# Editing a nanobody against a response regulator

A tyrosine on a helix, next to an exposed strand, marks this site on a two-component system response regulator from Actinomycetes. The structures here are models, and every effect on binding is a computed estimate that no experiment has checked.

Target, possibly a single domain: MDDSRHEVRRAGRTVELSPTEYRLLNYLLSHQGHVLSRAQILEAVWQYDFGGDTVVVERFISNLRRKIDQGHAPLLHTVRGVGYTLREQAHK

Starting nanobody: QVQLVESGGGLAQAGGSLRLSCAASGRSINSYAMAWFRQPPGKEREFVAAGKWSLGLTYYADSVKGRFTISRDNAKNTVYLQMNSLKPEDTAVYYCAADLRFSALRTEKYAYWGQGTQVTVSS

The two are predicted to dock like this:
């Protein structure tokens, strides 16, 4: 079982993540470079706890982006109309 | 194929420090998630720390946070584990591991392993 929370750091600095934010980050990392739909993320991270309401995904993506990417080259990217991906910094 | 060789283990007193090295050959470590695991006497191998520097992300087990630091030297193709404030509970064989995916922090997910280096912390 991999839901034990380890300390996460971005560029050497500790990032305080909620349990759900931690699971979200790990799901995105396990699919690094792939675009994941809101529905895929909802199913994987929330396990249908809220009956398929994808709005919660947007909220947690926003929180995670603020905690991981603020002040750094972005890792978390929105693909408009499709979903989200975690990948190495876009150049330019 | 990447090959990993650990060094720097040995005997330390409680409160002391050691630095482990994991020299990689065959491939650049920049593409890999690099991790340290340890196996205490009579116990299963457990996660210690990991890094994927291309993403700027590092992870630490709760038992070592604030005491251990994972780092790398790209020029030497080497990963380090700086272990400070050592405790007898840190006694274990320490293993370096590598995988192209950073999908999980579990032993069975890492494709490449070193031979291990013994760390013994006496009180």

Numbering is sequential along each chain, not by an antibody scheme. That tyrosine is the target's Tyr22, and the nanobody's CDR2 runs alongside the strand carrying Glu7 to Arg10. Every edit is to the nanobody, and each mutant is compared with the template, the best design so far.

## T58N/Y59N/F102G/L105N

In CDR2, Thr58 pairs backbones with target Arg9, while Tyr59 rests on Val8, Tyr22 and Leu29 and hydrogen-bonds to Asn26. In CDR3, Phe102 touches target Leu29 and Leu105 touches His6. Would these edits tighten or loosen the grip?

Prediction: Loosen it, greatly. No reliable pose emerges, perhaps because three large side chains go at once.

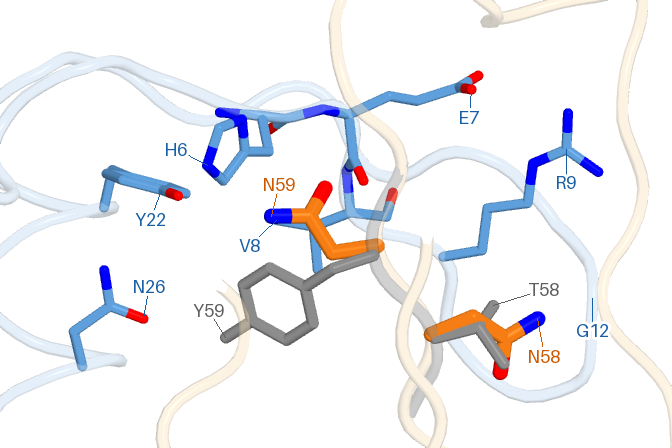
Y59N and T58N overlaid on the template's pose near target Arg9, Tyr22 and Asn26, with old side chains gray, new ones orange and target residues blue. Here and below, any dashes link polar atoms that lie close in one sampled model; the text counts only contacts that most of the models share.

## Y59R

Here only Tyr59 changes, where it meets the target's strand and helix. Will arginine let the binder engage more strongly?

Prediction: No, far less strongly. The model finds no convincing placement. A flexible, charged chain probably cannot replace a flat ring on this largely nonpolar patch.

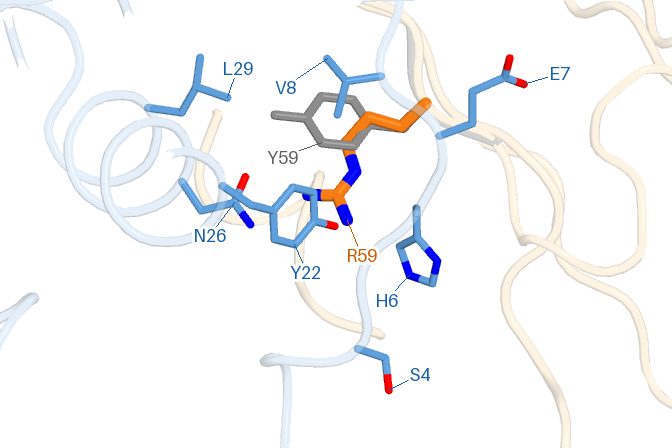
Y59R overlaid on the template's pose near target Val8, Tyr22, Asn26 and Leu29.

## S54T/L57F/T58R

Ser54 grazes target Glu88, Leu57 sits against Arg10, Leu29 and Leu75, and Thr58 pairs with Arg9. If built, would this mutant beat the template?

Prediction: Probably not; it would fall short. Its pose is uncertain. Phenylalanine may crowd the leucine's space, or arginine may repel the target's arginines.

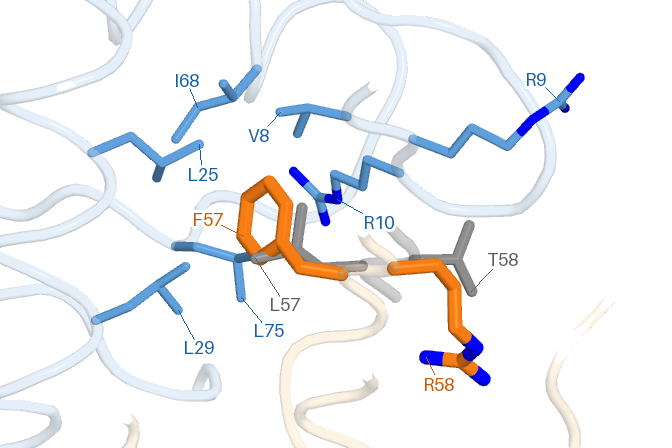
L57F and T58R near target Arg9, Arg10 and Leu75.

## G56E

Gly56 offers only a backbone hydrogen bond to target Ala11. Up, down or flat: binding with glutamate here?

Prediction: Up. Glu56 keeps that bond, leans on Ala11 and forms a salt bridge with target Arg10. Pairing the charges likely explains the gain, and this mutant becomes the template.

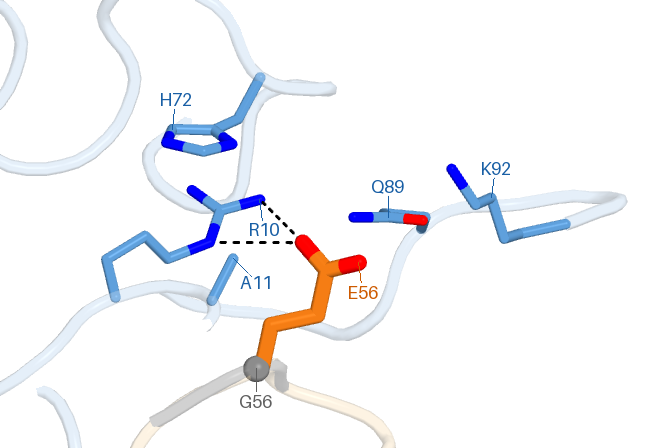
G56E near target Arg10 and Ala11.

## E56V/L57I/Y59P

Glu56 bridges to target Arg10, Leu57 touches Leu75, and Tyr59 covers Tyr22. Is replacing them bad news for binding?

Prediction: Yes, very bad news. No dependable pose remains. The acid and ring are gone, and proline may distort the strand pairing.

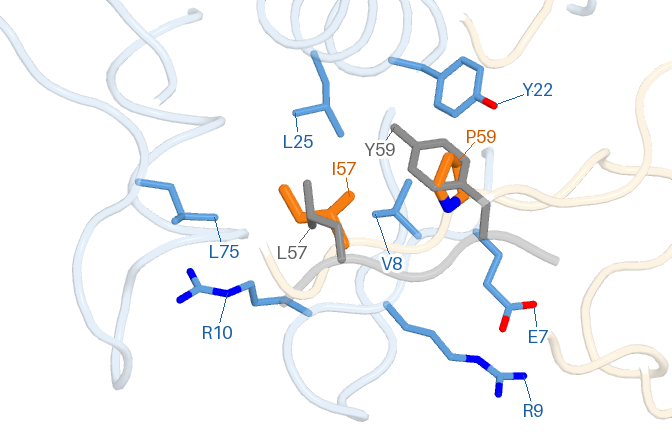
L57I and Y59P near target Arg10, Tyr22 and Leu75.

## L55M/L57A/Y59L

Leu55 nestles among target Gln32, Leu75, Leu86 and Glu88, while Leu57 and Tyr59 both reach Leu29. What affinity change is expected?

Prediction: A large decrease. The binder has no clear placement, suggesting that nonpolar side chains also need the appropriate size and shape.

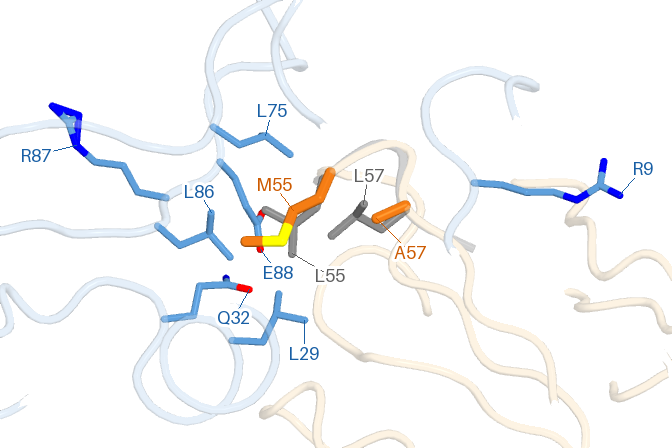
L55M and L57A near target Leu29, Leu75 and Leu86.

## I29V/S54R/T58Q/L105D

The binder's Ile29, in CDR1, has no lasting contact. Ser54 now touches target Glu88, Thr58 pairs with Arg9, and Leu105 only brushes Tyr22. Would the grip tighten or loosen?

Prediction: Tighten. Gln58 keeps the pairing and adds a hydrogen bond to the backbone of target Gly12. Arg54 lies against Glu88, Tyr59 gains His6, and Val29 and Asp105 hold no steady contacts. The extra bond and complementary charge may help, though neither is tested alone. All four edits carry forward.

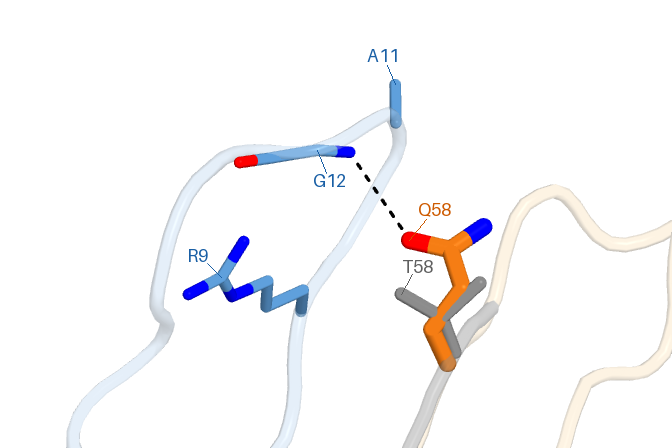
T58Q near target Arg9 and Gly12.

## L57V/Q58D/Y59L/F102I

Leu57, Tyr59 and Phe102 all touch target Leu29, and Gln58 bonds to Arg9 and Gly12. Will this mutant engage more strongly?

Prediction: No, less strongly. Val57 hardly reaches the target, Asp58 loses Gly12, and Leu59 keeps only Val8. Ile102 retains Leu29. Shorter side chains seem to cost more than new CDR3 contacts with target His6, Ser30 and His34 repay.

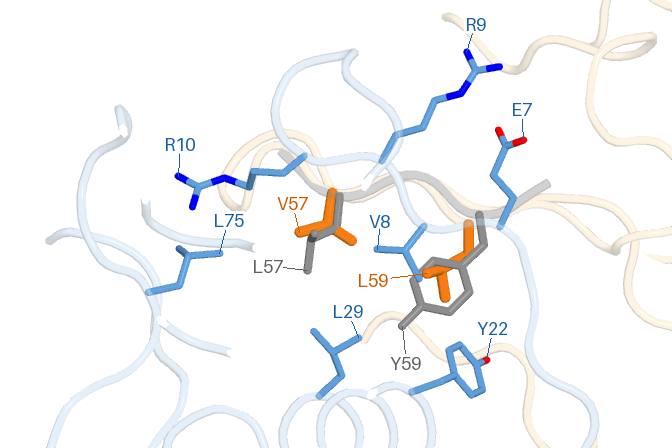
Y59L and L57V near target Val8, Tyr22 and Leu75.

## K52H/R54E/F102Y/D105G

Lys52 skims target Gln32, Arg54 meets Glu88, Phe102 rests on Leu29, and Asp105 has no steady partner. Would this mutant outdo the template?

Prediction: Probably not; it would fall far short. No trustworthy pose appears. Placing an acid beside target Glu88 is one plausible cause.

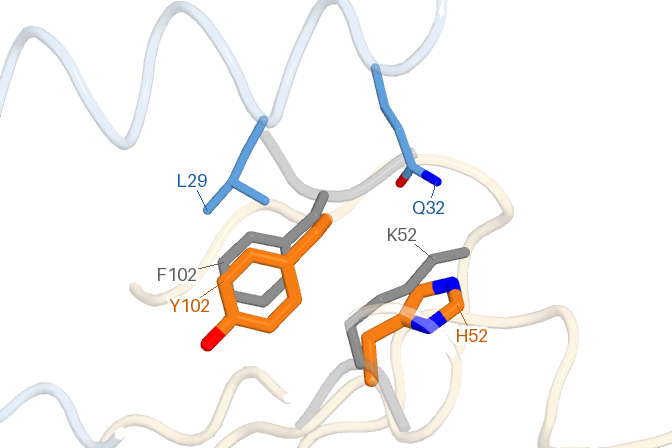
F102Y and K52H overlaid on the template's pose near target Leu29 and Gln32.

## K52Q/L55F/F102D/D105S

Leu55 sits by target Leu75 and Leu86, its backbone bonded to Arg10. Lys52 skims Gln32, Phe102 covers Leu29, and Asp105 is unengaged. Does binding go up, down or stay flat?

Prediction: Down, steeply. Phe55 and Gln52 reach target Leu29, but Asp102 leaves it and Ser105 adds nothing. Tyr59 loses His6, Tyr22 and Asn26, which may outweigh the new packing.

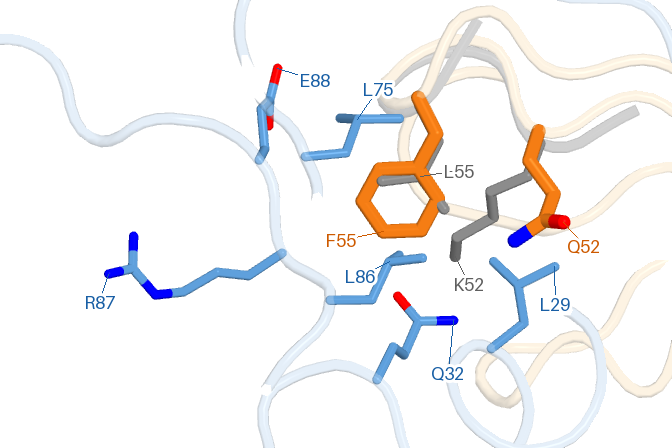
L55F and K52Q near target Leu29, Gln32 and Leu86.

## M34I/K52S/T107S

The binder's Met34 and Thr107 make no lasting target contact, and Lys52 only grazes target Gln32. Are these edits bad news for binding?

Prediction: No, they're good news. None of the new residues holds a steady contact, while Leu55 loses target Gln32 and Leu57 loses Leu29, so these changes don't explain the gain. This becomes the template, whose model also shows Arg54 salt-bridged to target Glu88 and Asp105 hydrogen-bonded to His6.

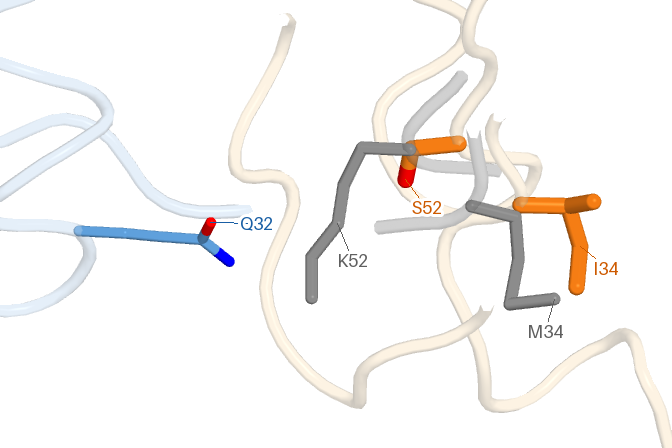
K52S and M34I, shown with target Gln32.

## R54Y/L55S/F102Y

Arg54 bridges to target Glu88, Leu55 lies on Leu75 and Leu86, and Phe102 touches Leu29. How is affinity expected to change?

Prediction: A large decrease. The pose is unresolved, plausibly because a charge pair and nonpolar packing disappear together.

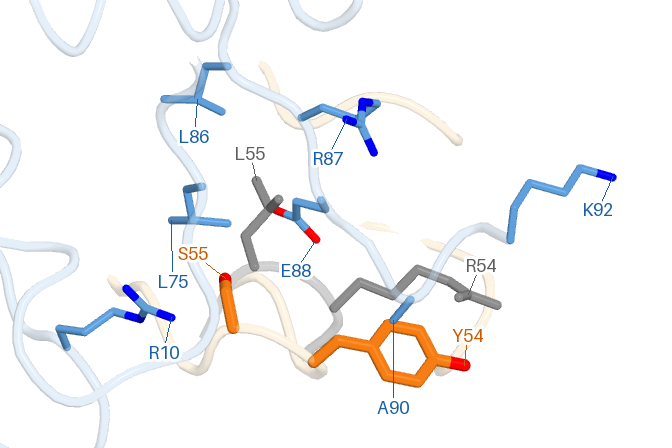
L55S and R54Y near target Leu75, Leu86 and Glu88.

## L55K/L57I/D105T

Leu55 and Leu57 share target Leu75, while Asp105 bonds to His6. Would these replacements tighten or loosen the hold?

Prediction: Loosen it, greatly. The model cannot settle on a pose. Lysine's charge may sit poorly among the target's leucines.

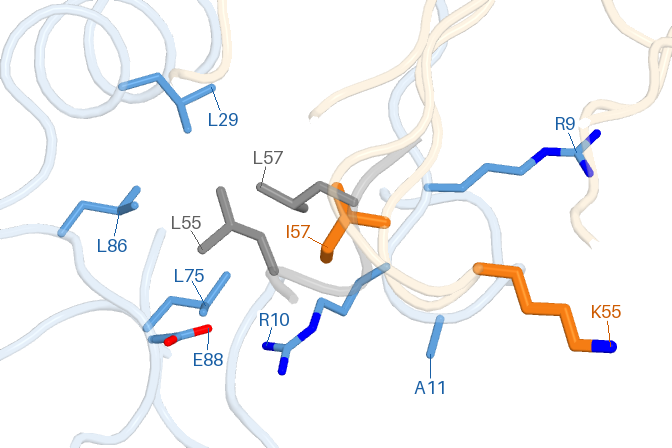
L55K and L57I overlaid on the template's pose near target Arg10, Leu75 and Leu86.

## R54K/L55F/E56N/D105H

Arg54 and Glu56 bridge to target Glu88 and Arg10, Leu55 covers Leu86, and Asp105 holds His6. Will the binder engage more strongly?

Prediction: No, far less strongly. Phe55 spreads onto target Leu29, Gln32 and Arg87, and His105 keeps His6. But Lys54 and Asn56 form neither salt bridge, a likely source of the loss.

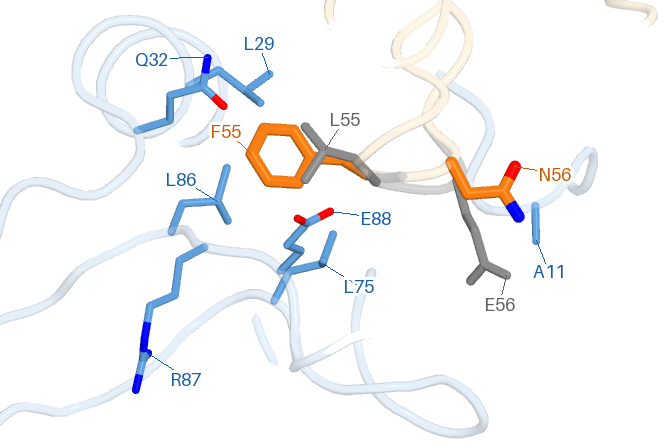
L55F and E56N near target Ala11, Leu86 and Glu88.

## R54N/E56I/Q58E

Arg54 and Glu56 pair with target Glu88 and Arg10, and Gln58 reaches Gly12. If made, would this mutant beat the template?

Prediction: Probably not; it would trail badly. The pose shifts, and both salt bridges and the Gly12 bond vanish. Ile56 settles against target Arg10, Leu75 and Glu88, apparently displacing Leu55 from Leu75 and Leu86.

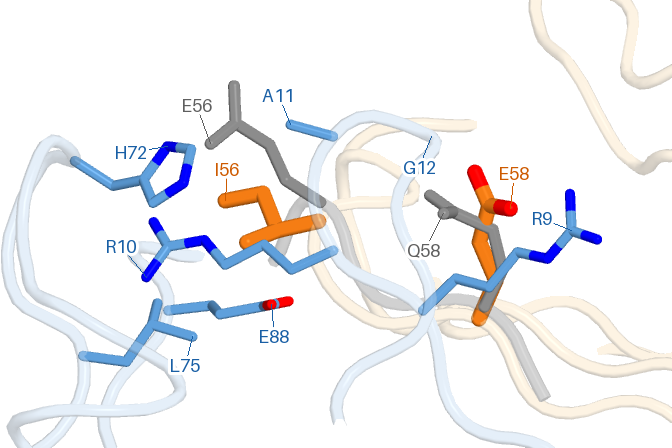
E56I and Q58E near target Arg10, Gly12 and Leu75.

## L55K

Leu55 contacts target Leu75, Leu86 and Glu88 and bonds to Arg10 through its backbone. Up, down or flat with lysine alone?

Prediction: Down, steeply. The binder shifts, with Ser52, Trp53 and Lys55 hydrogen-bonding to target Glu88. The leucine packing, Arg54's salt bridge and Gln58's Gly12 bond are lost, suggesting that Leu55 positions the loop.

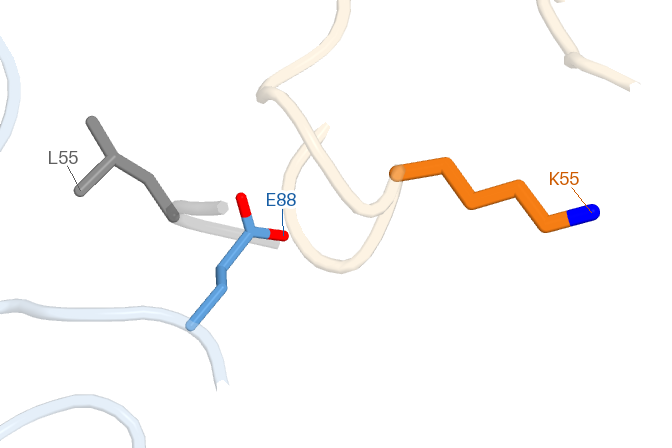
L55K near target Glu88, with the template overlaid on the mutant's pose.

## L55G

This edit removes the side chain resting on target Leu75 and Leu86. Is that bad news for binding?

Prediction: Yes, it's bad news, though milder than lysine. Gly55's backbone bonds to target Glu88, and Arg54 again loses its bridge. Glycine presumably forfeits the packing without the added cost of accommodating a charge.

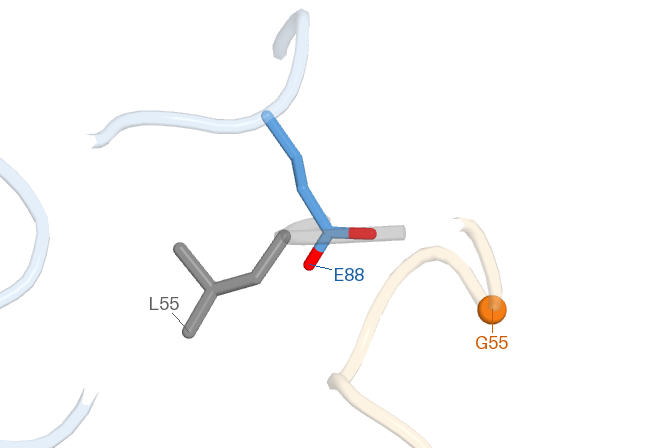
L55G near target Glu88, with the template overlaid on the mutant's pose.

## E56R

Glu56 touches target Ala11 and bridges to Arg10. What affinity change is expected from reversing its charge?

Prediction: A decrease. Arg56 keeps Ala11 and makes a backbone hydrogen bond with Arg10, but the salt bridge goes, as does Gln58's bond to Gly12. This fits a preference for an acid here.

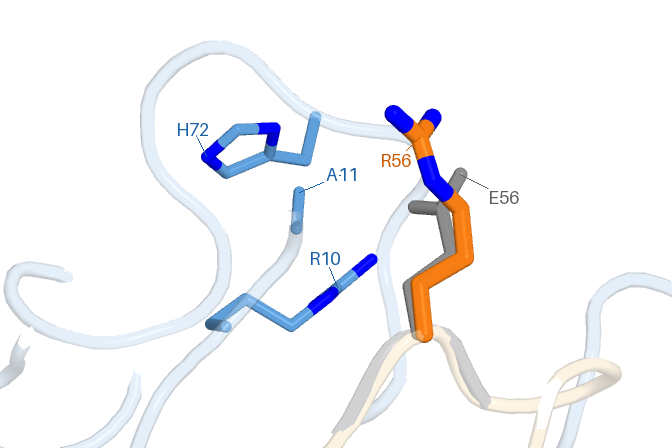
E56R near target Arg10 and Ala11.

## R54Y/L57Q/R101Y/D105Y

Arg54 pairs with target Glu88, Leu57 touches Arg10 and Leu75, Arg101 brushes Gln32, and Asp105 bonds to His6. Would the grip tighten or loosen?

Prediction: Loosen, greatly. No credible pose is found. Losing a salt bridge and putting a polar group against target Leu75 could both contribute.

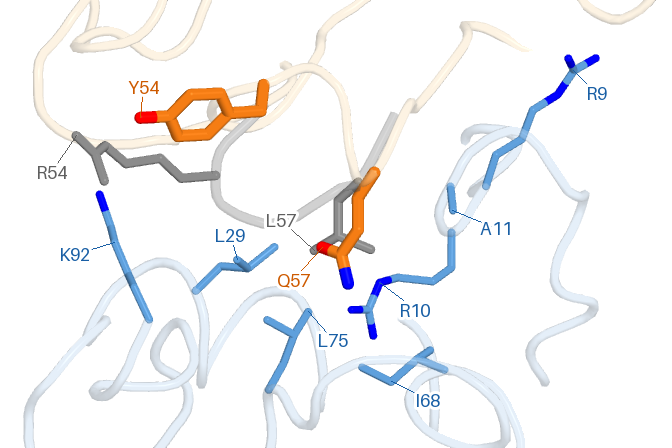
L57Q and R54Y overlaid on the template's pose near target Arg10, Leu29 and Leu75.

## What the target wants

The best design combines G56E, I29V/S54R/T58Q/L105D and M34I/K52S/T107S. It is predicted to bind far better than the start, with a confidently modeled interface.

Final nanobody: QVQLVESGGGLAQAGGSLRLSCAASGRSVNSYAIAWFRQPPGKEREFVAAGSWRLELQYYADSVKGRFTISRDNAKNTVYLQMNSLKPEDTAVYYCAADLRFSADRSEKYAYWGQGTQVTVSS

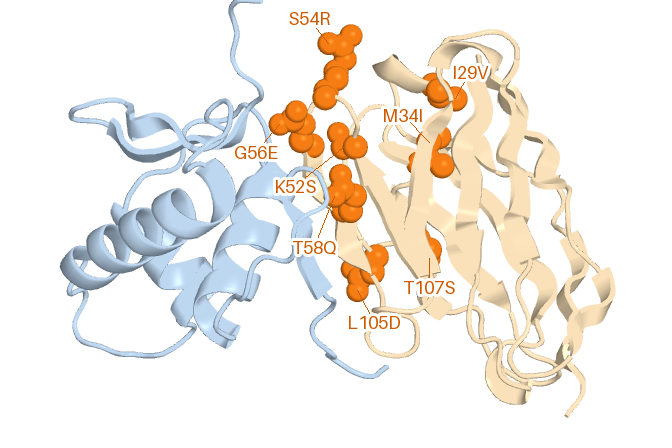
The final complex, with the target pale blue, the binder pale orange and side chains that differ from the start as orange spheres.

The predictions favor a CDR2-led interface, with the backbones of binder residues 56, 58 and 60 bonded to target Ala11, Arg9 and Glu7. Single edits support three choices: leucine at 55 against target Leu75 and Leu86, glutamate at 56 opposite Arg10, and tyrosine at 59 across Val8, Tyr22 and Leu29, bonded to Asn26.

Evidence for the rest comes from combined edits. The models favor Arg54 facing target Glu88, Leu57 on Leu75, Gln58 reaching Gly12, Phe102 on Leu29 and Asp105 beside His6. The framework's Phe47 and Lys65, never edited, touch target His6 and Glu7.

The predictions argue against positive charge at 55, 56 or 59, stripping away the side chain at 55, and trading the two salt bridges for extra nonpolar contact.